# Fitting a minibinder to a DUF1643 domain-containing protein

The starting design is a 68-residue minibinder that rests two helices and their connecting loop against a mostly helical surface of its target, a DUF1643 domain-containing protein.

Target sequence: MSAIISPCGQYRYSLSRPGCLMTAGEPHAMFLMLNPSTADATLDDPTIRRCRSFAAAWGMDGITVANLYALRSTDPAGLWLHADPIGPENDDHLYELAVTHGRVVCAWGANARADRVAAVVHLLRHAGAQLTCLGTTKSGAPRHPLYVRGDQPLMEFKAASTDKEGA

Starting design: QRRLTPEEVRERRRLFMRDLHHSFAAEHGGDAERGVDWAELTPELREAYDAEFERRHAEFQAALRAAQ

Co-folded model of the target and the binder:
Amino acid sequence: MSAIISPCGQYRYSLSRPGCLMTAGEPHAMFLMLNPSTADATLDDPTIRRCRSFAAAWGMDGITVANLYALRSTDPAGLWLHADPIGPENDDHLYELAVTHGRVVCAWGANARADRVAAVVHLLRHAGAQLTCLGTTKSGAPRHPLYVRGDQPLMEFKAASTDKEGA
Amino acid sequence: QRRLTPEEVRERRRLFMRDLHHSFAAEHGGDAERGVDWAELTPELREAYDAEFERRHAEFQAALRAAQ
């Protein structure tokens, strides 16, 4: 069990729950969600338990969780009141995790800001990561793990293109 | 010839992204300490960013292969 938390304690850049010892060093299932709760690195909340259940069903023993916004908050509204909800090191970690895992399960839900989604999708494409999800909302946002069936199959996530916007 | 550990490879990947974002911001009128905010880049700067990423990434991958 591990987590990468900023020195000030406000940001959680990643959380990992490794499986059996025989899979040490193997990629976990990587989930990318909205923001971490204020729960500490050693406790599994309902979301983490659900992610571990999905990974196990896919034949993976572990998970790594990252977020669009690294600010620890139990209320998404708190993100929008903070001066820097993303966190100064979050993109460094997102890039490294995406390269290391190769596949990302997008699960941030409908509350993410469009500009942050565009920036992260662009970064993930630069990392060469394959984007997947557990389904999408009517607006195209990738669903949170608690809001899908426990046997929901992994699907391709078709994010809006960001490459034309850089031209 | 010593091979990098998996943790050393991950650290080099994090530093690649950080160095790119901080140096790009410094060179193009941004805040070097904050790095790049993609959402705030103009379309011209996004094009420049992608070109710089590709150039540095090629060098980084070559260096990483040589160290493994």

The binder's first helix faces an acidic stretch of the target that includes E89, D91, D92 and E96. Its loop lies against target D115, A118, A119 and H122, while its second helix meets target Y95, H122 and H126. All structures and binding effects here are computed predictions, with no experimental measurements behind them.

Each round mutates the running best and is compared with it.

## The second helix and the acidic stretch

Round 1. Does D50E with E54D help or hurt binding?

Prediction: It hurts badly. Binder D50 hydrogen-bonds to target H122 and H126, while binder E54 only grazes the latter. The variant has no reliable placement on the target. Both mutations preserve charge, so side-chain reach may matter here.

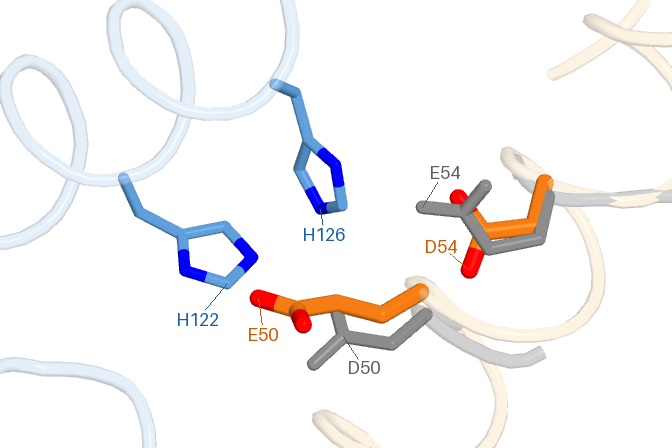
D50E and E54D overlaid on the earlier pose near target H122 and H126, with old side chains gray, new ones orange and target residues blue. Dashes in these pictures mark polar contacts in a single prediction; the text goes by what most predictions agree on, which may be fewer bonds.

Round 2. What happens to binding with R18L and E44A?

Prediction: It gets much weaker. Binder R18, on the first helix, forms salt bridges with target E89 and D92, which leucine cannot do. No convincing complex emerges. Binder E44 has no lasting contact, making the lost arginine the likelier cause.

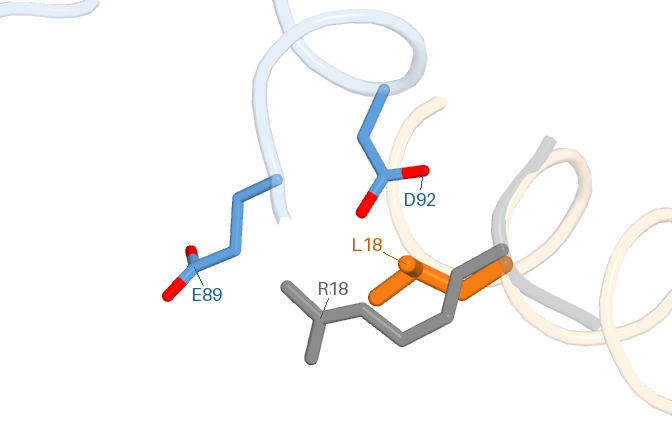
R18L overlaid on the earlier pose beside target E89 and D92.

## The connecting loop

Round 3. Is the variant with A39N and E47L the better binder?

Prediction: No, it is far worse. Binder A39 sits against target D115, whereas binder E47, on the second helix, has no regular partner. Asparagine may crowd a spot suited to alanine, although the variant's position is too uncertain to show this.

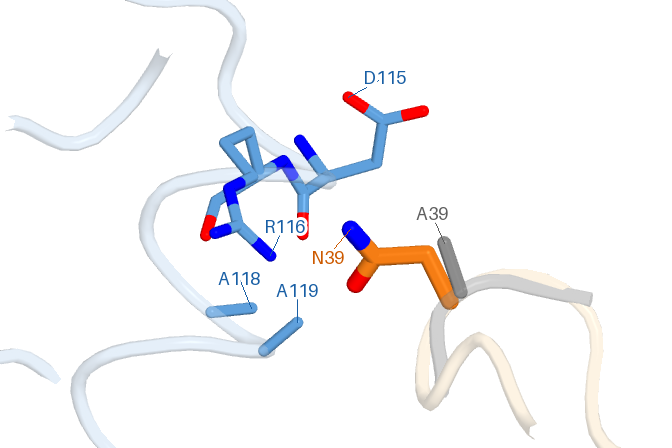
A39N overlaid on the earlier pose near target D115, R116, A118 and A119.

Round 4. Is W38Y with R46K enhancing, neutral or detrimental for affinity?

Prediction: Strongly detrimental. Binder W38 spreads across target A118, A119 and H122, while binder R46 just brushes target G166. The variant finds no clear binding position, perhaps because tyrosine's single ring covers less of this patch.

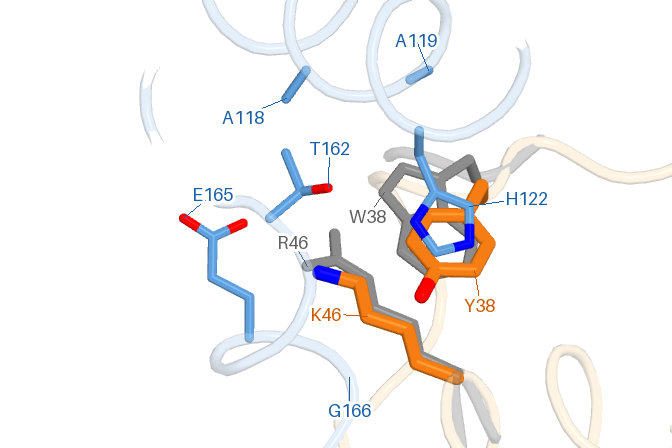
W38Y and R46K overlaid on the earlier pose near target A118, A119, H122 and G166.

## The first helix

Round 5. Does R10K with M17K compromise binding?

Prediction: Yes, severely. Binder R10 leans on target E96, and binder M17 on target D92 and Y95. Neither lysine can be placed reliably. The first preserves charge, but the second adds a charge that may be costly to bury beside the target's tyrosine.

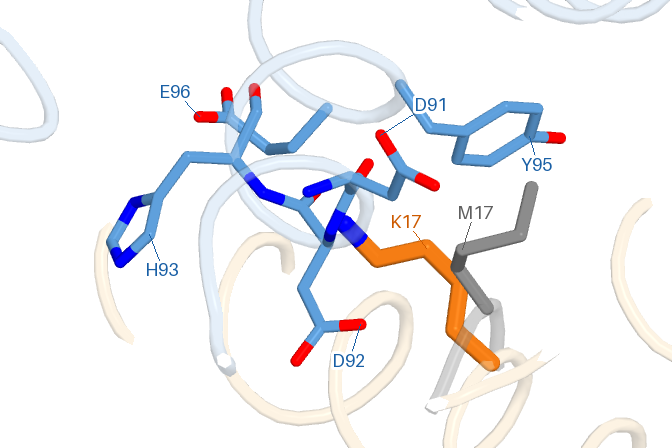
M17K overlaid on the earlier pose near target D92, Y95 and E96.

Round 6. Does R18N with R46P help or hurt?

Prediction: It hurts greatly. Asparagine lacks the charge and reach that link binder R18 to target E89 and D92, and proline may distort the second helix. Either could explain why no dependable complex appears.

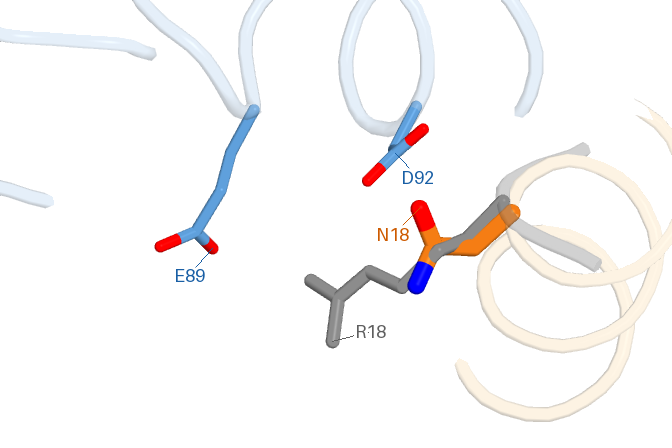
R18N overlaid on the earlier pose beside target E89 and D92.

Round 7. What happens if we go with R13E and V36A?

Prediction: Binding improves greatly, and both mutations enter the running best. Binder R13 lies against target E96 and V99 and hydrogen-bonds to target T100. Glutamate keeps the packing, loses the hydrogen bond and brings a like charge near target E96. Binder loop position 36 has no persistent contact before or after. These contacts do not explain the gain, and neither mutation can take sole credit.

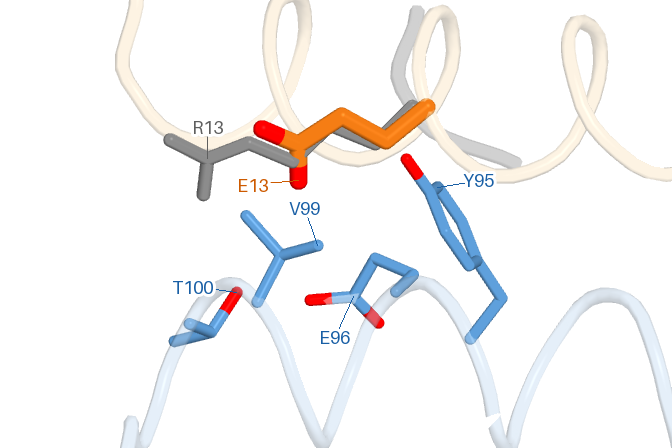
R13E beside target Y95, E96, V99 and T100.

## Around the target's histidines and tyrosine

Round 8. Does D50L with F53S make a better binder?

Prediction: No, a far worse one. On the second helix, leucine cannot reproduce binder D50's hydrogen bonds to target H122 and H126. Serine removes the ring that binder F53 sets against target Y95 and H126. Either loss could leave the variant without a clear docking position.

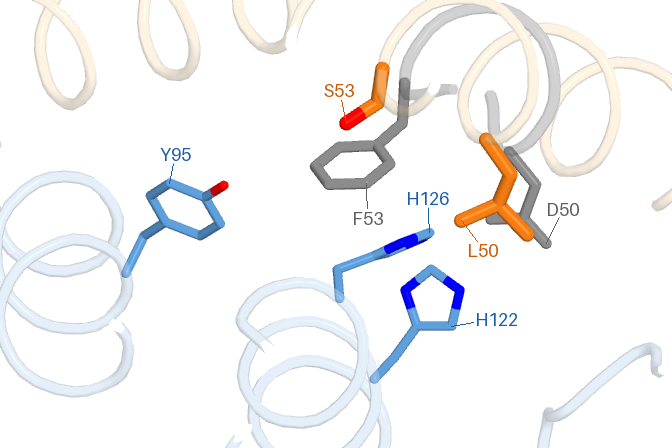
D50L and F53S overlaid on the earlier pose near target Y95, H122 and H126.

Round 9. How would you classify V9I with W38F: enhancing, neutral or detrimental?

Prediction: Highly detrimental. In the running best, binder W38 touches target A118, H122 and T162 and hydrogen-bonds to that histidine. Phenylalanine is smaller and lacks the ring NH. The variant's placement is unresolved, and since binder V9 makes no sustained contact, suspicion falls on W38F.

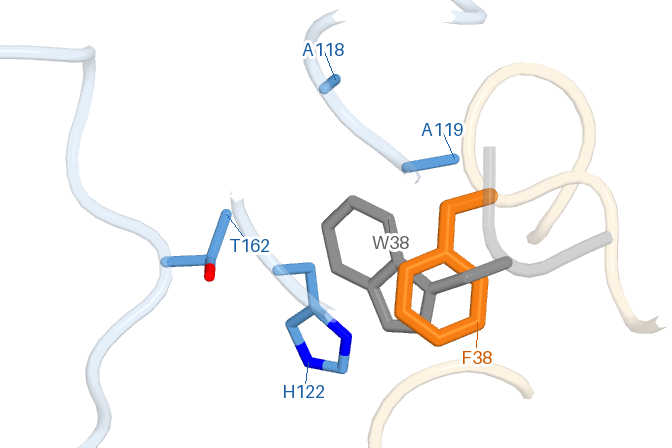
W38F overlaid on the earlier pose near target A118, A119, H122 and T162.

Round 10. Is binding compromised by M17Y with W38Y?

Prediction: Yes, heavily. The binder sits differently in this model. Its position 17 trades target D92 and Y95 for target R52, S53 and A56, while its position 38 leaves the patch around target H122 for target L146. The move suggests that one or both tyrosines fit the original site poorly.

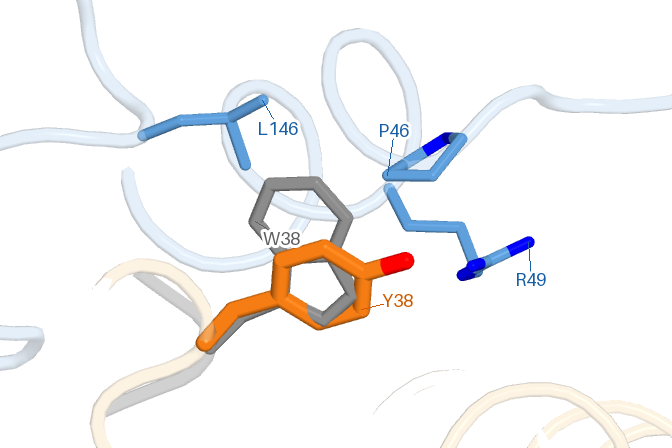
W38Y near target P46, R49 and L146, with the old binder overlaid on the new pose.

## The patch at target E96 and V99

Round 11. Does E13W with D50N help or hurt?

Prediction: It hurts a great deal, leaving no trustworthy arrangement of the complex. Tryptophan may be too bulky where binder E13 meets target E96 and V99. Asparagine also removes binder D50's charge, which could alter its hydrogen bonds to target H122 and H126.

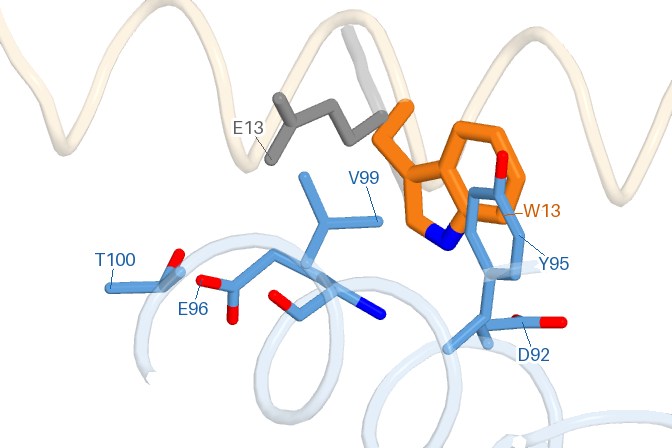
E13W overlaid on the earlier pose near target Y95, E96, V99 and T100.

Round 12. What becomes of binding with E13Y and W38Y?

Prediction: It weakens sharply. The binder shifts, moving its position 13 from target E96 and V99 to target D92 and Y95. Binder Y38 merely skims target E165, keeping none of tryptophan's contacts. W38Y again accompanies a large loss, though it is not tested alone.

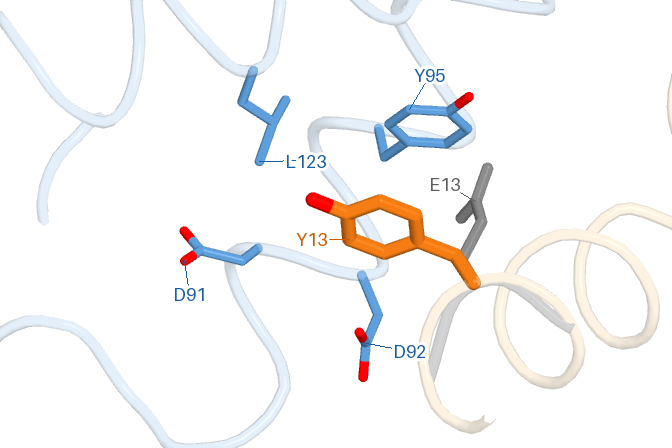
E13Y near target D91, D92, Y95 and L123, with the old binder overlaid on the new pose.

Round 13. Is the variant with E13K and W38S the better binder?

Prediction: No, it is much worse, and where it sits is unclear. Lysine at binder position 13 might seem a natural partner for target E96. Serine, however, strips away the ring that covers target A118, H122 and T162, which could outweigh any such attraction.

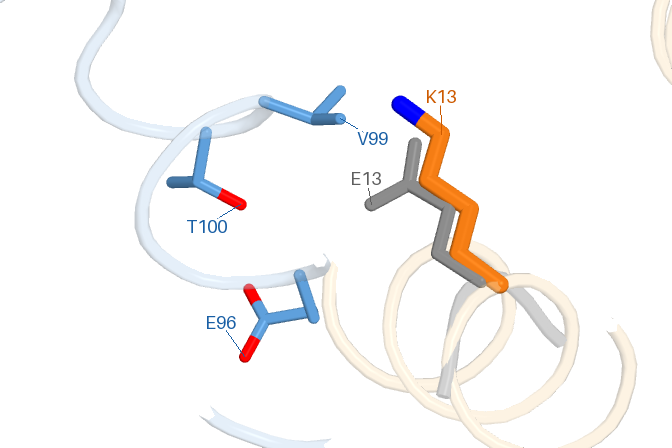
E13K overlaid on the earlier pose near target E96, V99 and T100.

## Along the first helix and into the loop

Round 14. Is E13L with H21R enhancing, neutral or detrimental?

Prediction: Enhancing, and both mutations join the running best. Binder L13 keeps the contacts with target E96 and V99 without glutamate's repelling charge. Binder H21 simply rests on target D91. Arginine retains that contact and adds a salt bridge to target D92 and a hydrogen bond to the backbone of target P88. A backbone hydrogen bond also appears between binder R18 and target D92. Both mutations plausibly contribute, but their effects cannot be separated.

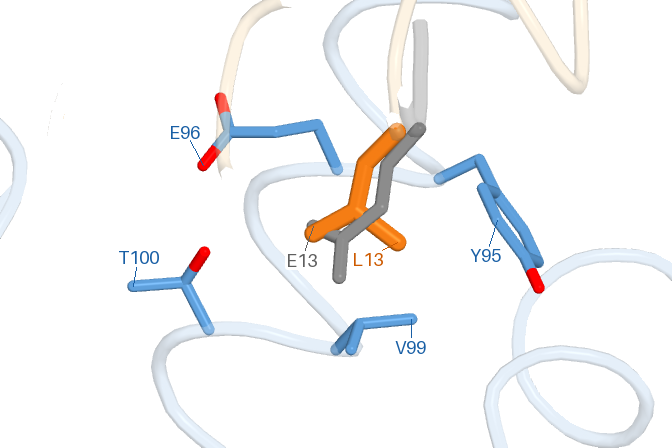
E13L beside target Y95, E96, V99 and T100.

Round 15. Does L13Y with A39F compromise binding?

Prediction: Yes, by a wide margin. Binder L13 fits against target E96 and V99, and binder A39 against target D115. With aromatic rings at both positions, no well-defined complex results, possibly because one or both spots are overcrowded.

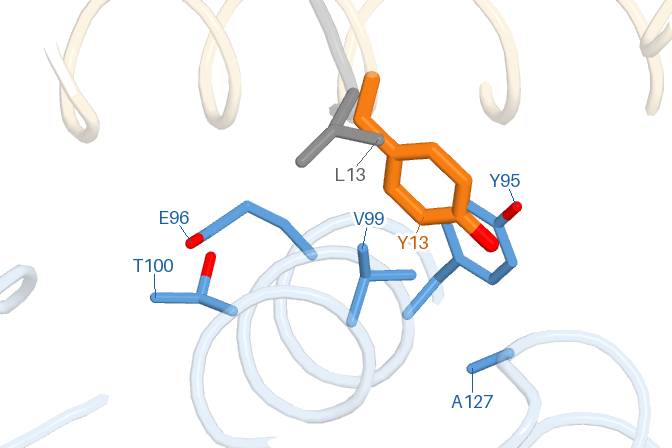
L13Y overlaid on the earlier pose near target Y95, E96, V99 and T100.

Round 16. Does R21Q with D37Y help or hurt?

Prediction: It hurts substantially. Binder Q21 hydrogen-bonds to target D91 but gives up arginine's links to target D92 and P88. In the loop, binder D37 scarcely reaches target A119, whereas its replacement rests on target I86. The lost salt bridge is a plausible cause, though the altered loop may share the blame.

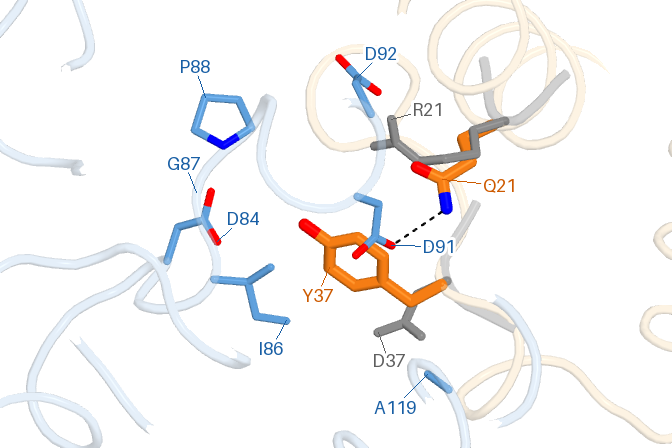
R21Q and D37Y near target I86, P88, D91, D92 and A119.

## The whole interface

The best design overall comes from round 14. It carries R13L, H21R and V36A relative to the start and is predicted to bind far better, with a confidently modelled interface.

Final design: QRRLTPEEVRERLRLFMRDLRHSFAAEHGGDAERGADWAELTPELREAYDAEFERRHAEFQAALRAAQ

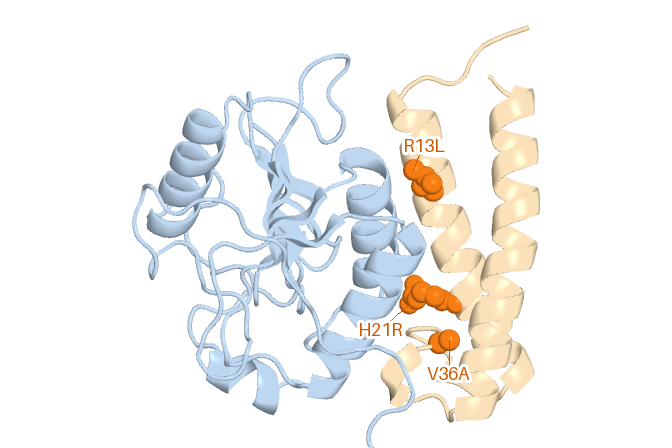
The final complex, with the target pale blue, the binder pale orange and side chains that differ from the start as orange spheres.

What does this target want from a binder? Because the mutations come in pairs, preferences at single positions remain inferences.

Along the acidic stretch, the predictions favor long, positive side chains at binder positions 18 and 21, where both arginines pair with target D92. Binder R14 and R34, never varied, add salt bridges to target E96 and D84 respectively. Positive charge is not favored everywhere, however: moderately sized nonpolar side chains appear to suit binder position 13 (leucine, against target E96 and V99) and position 17 (methionine, against target D92 and Y95).

In the binder's loop and second helix, the predictions favor tryptophan at 38 and aspartate at 50, both hydrogen-bonded to target H122. They also favor a small residue at 39 beside target D115, and phenylalanine at 53 against target Y95 and H126.

They argue against replacing binder W38 or D50, even with close relatives, against removing the charge at binder positions 18 or 21, and against placing bulky rings at binder positions 13, 17 or 39.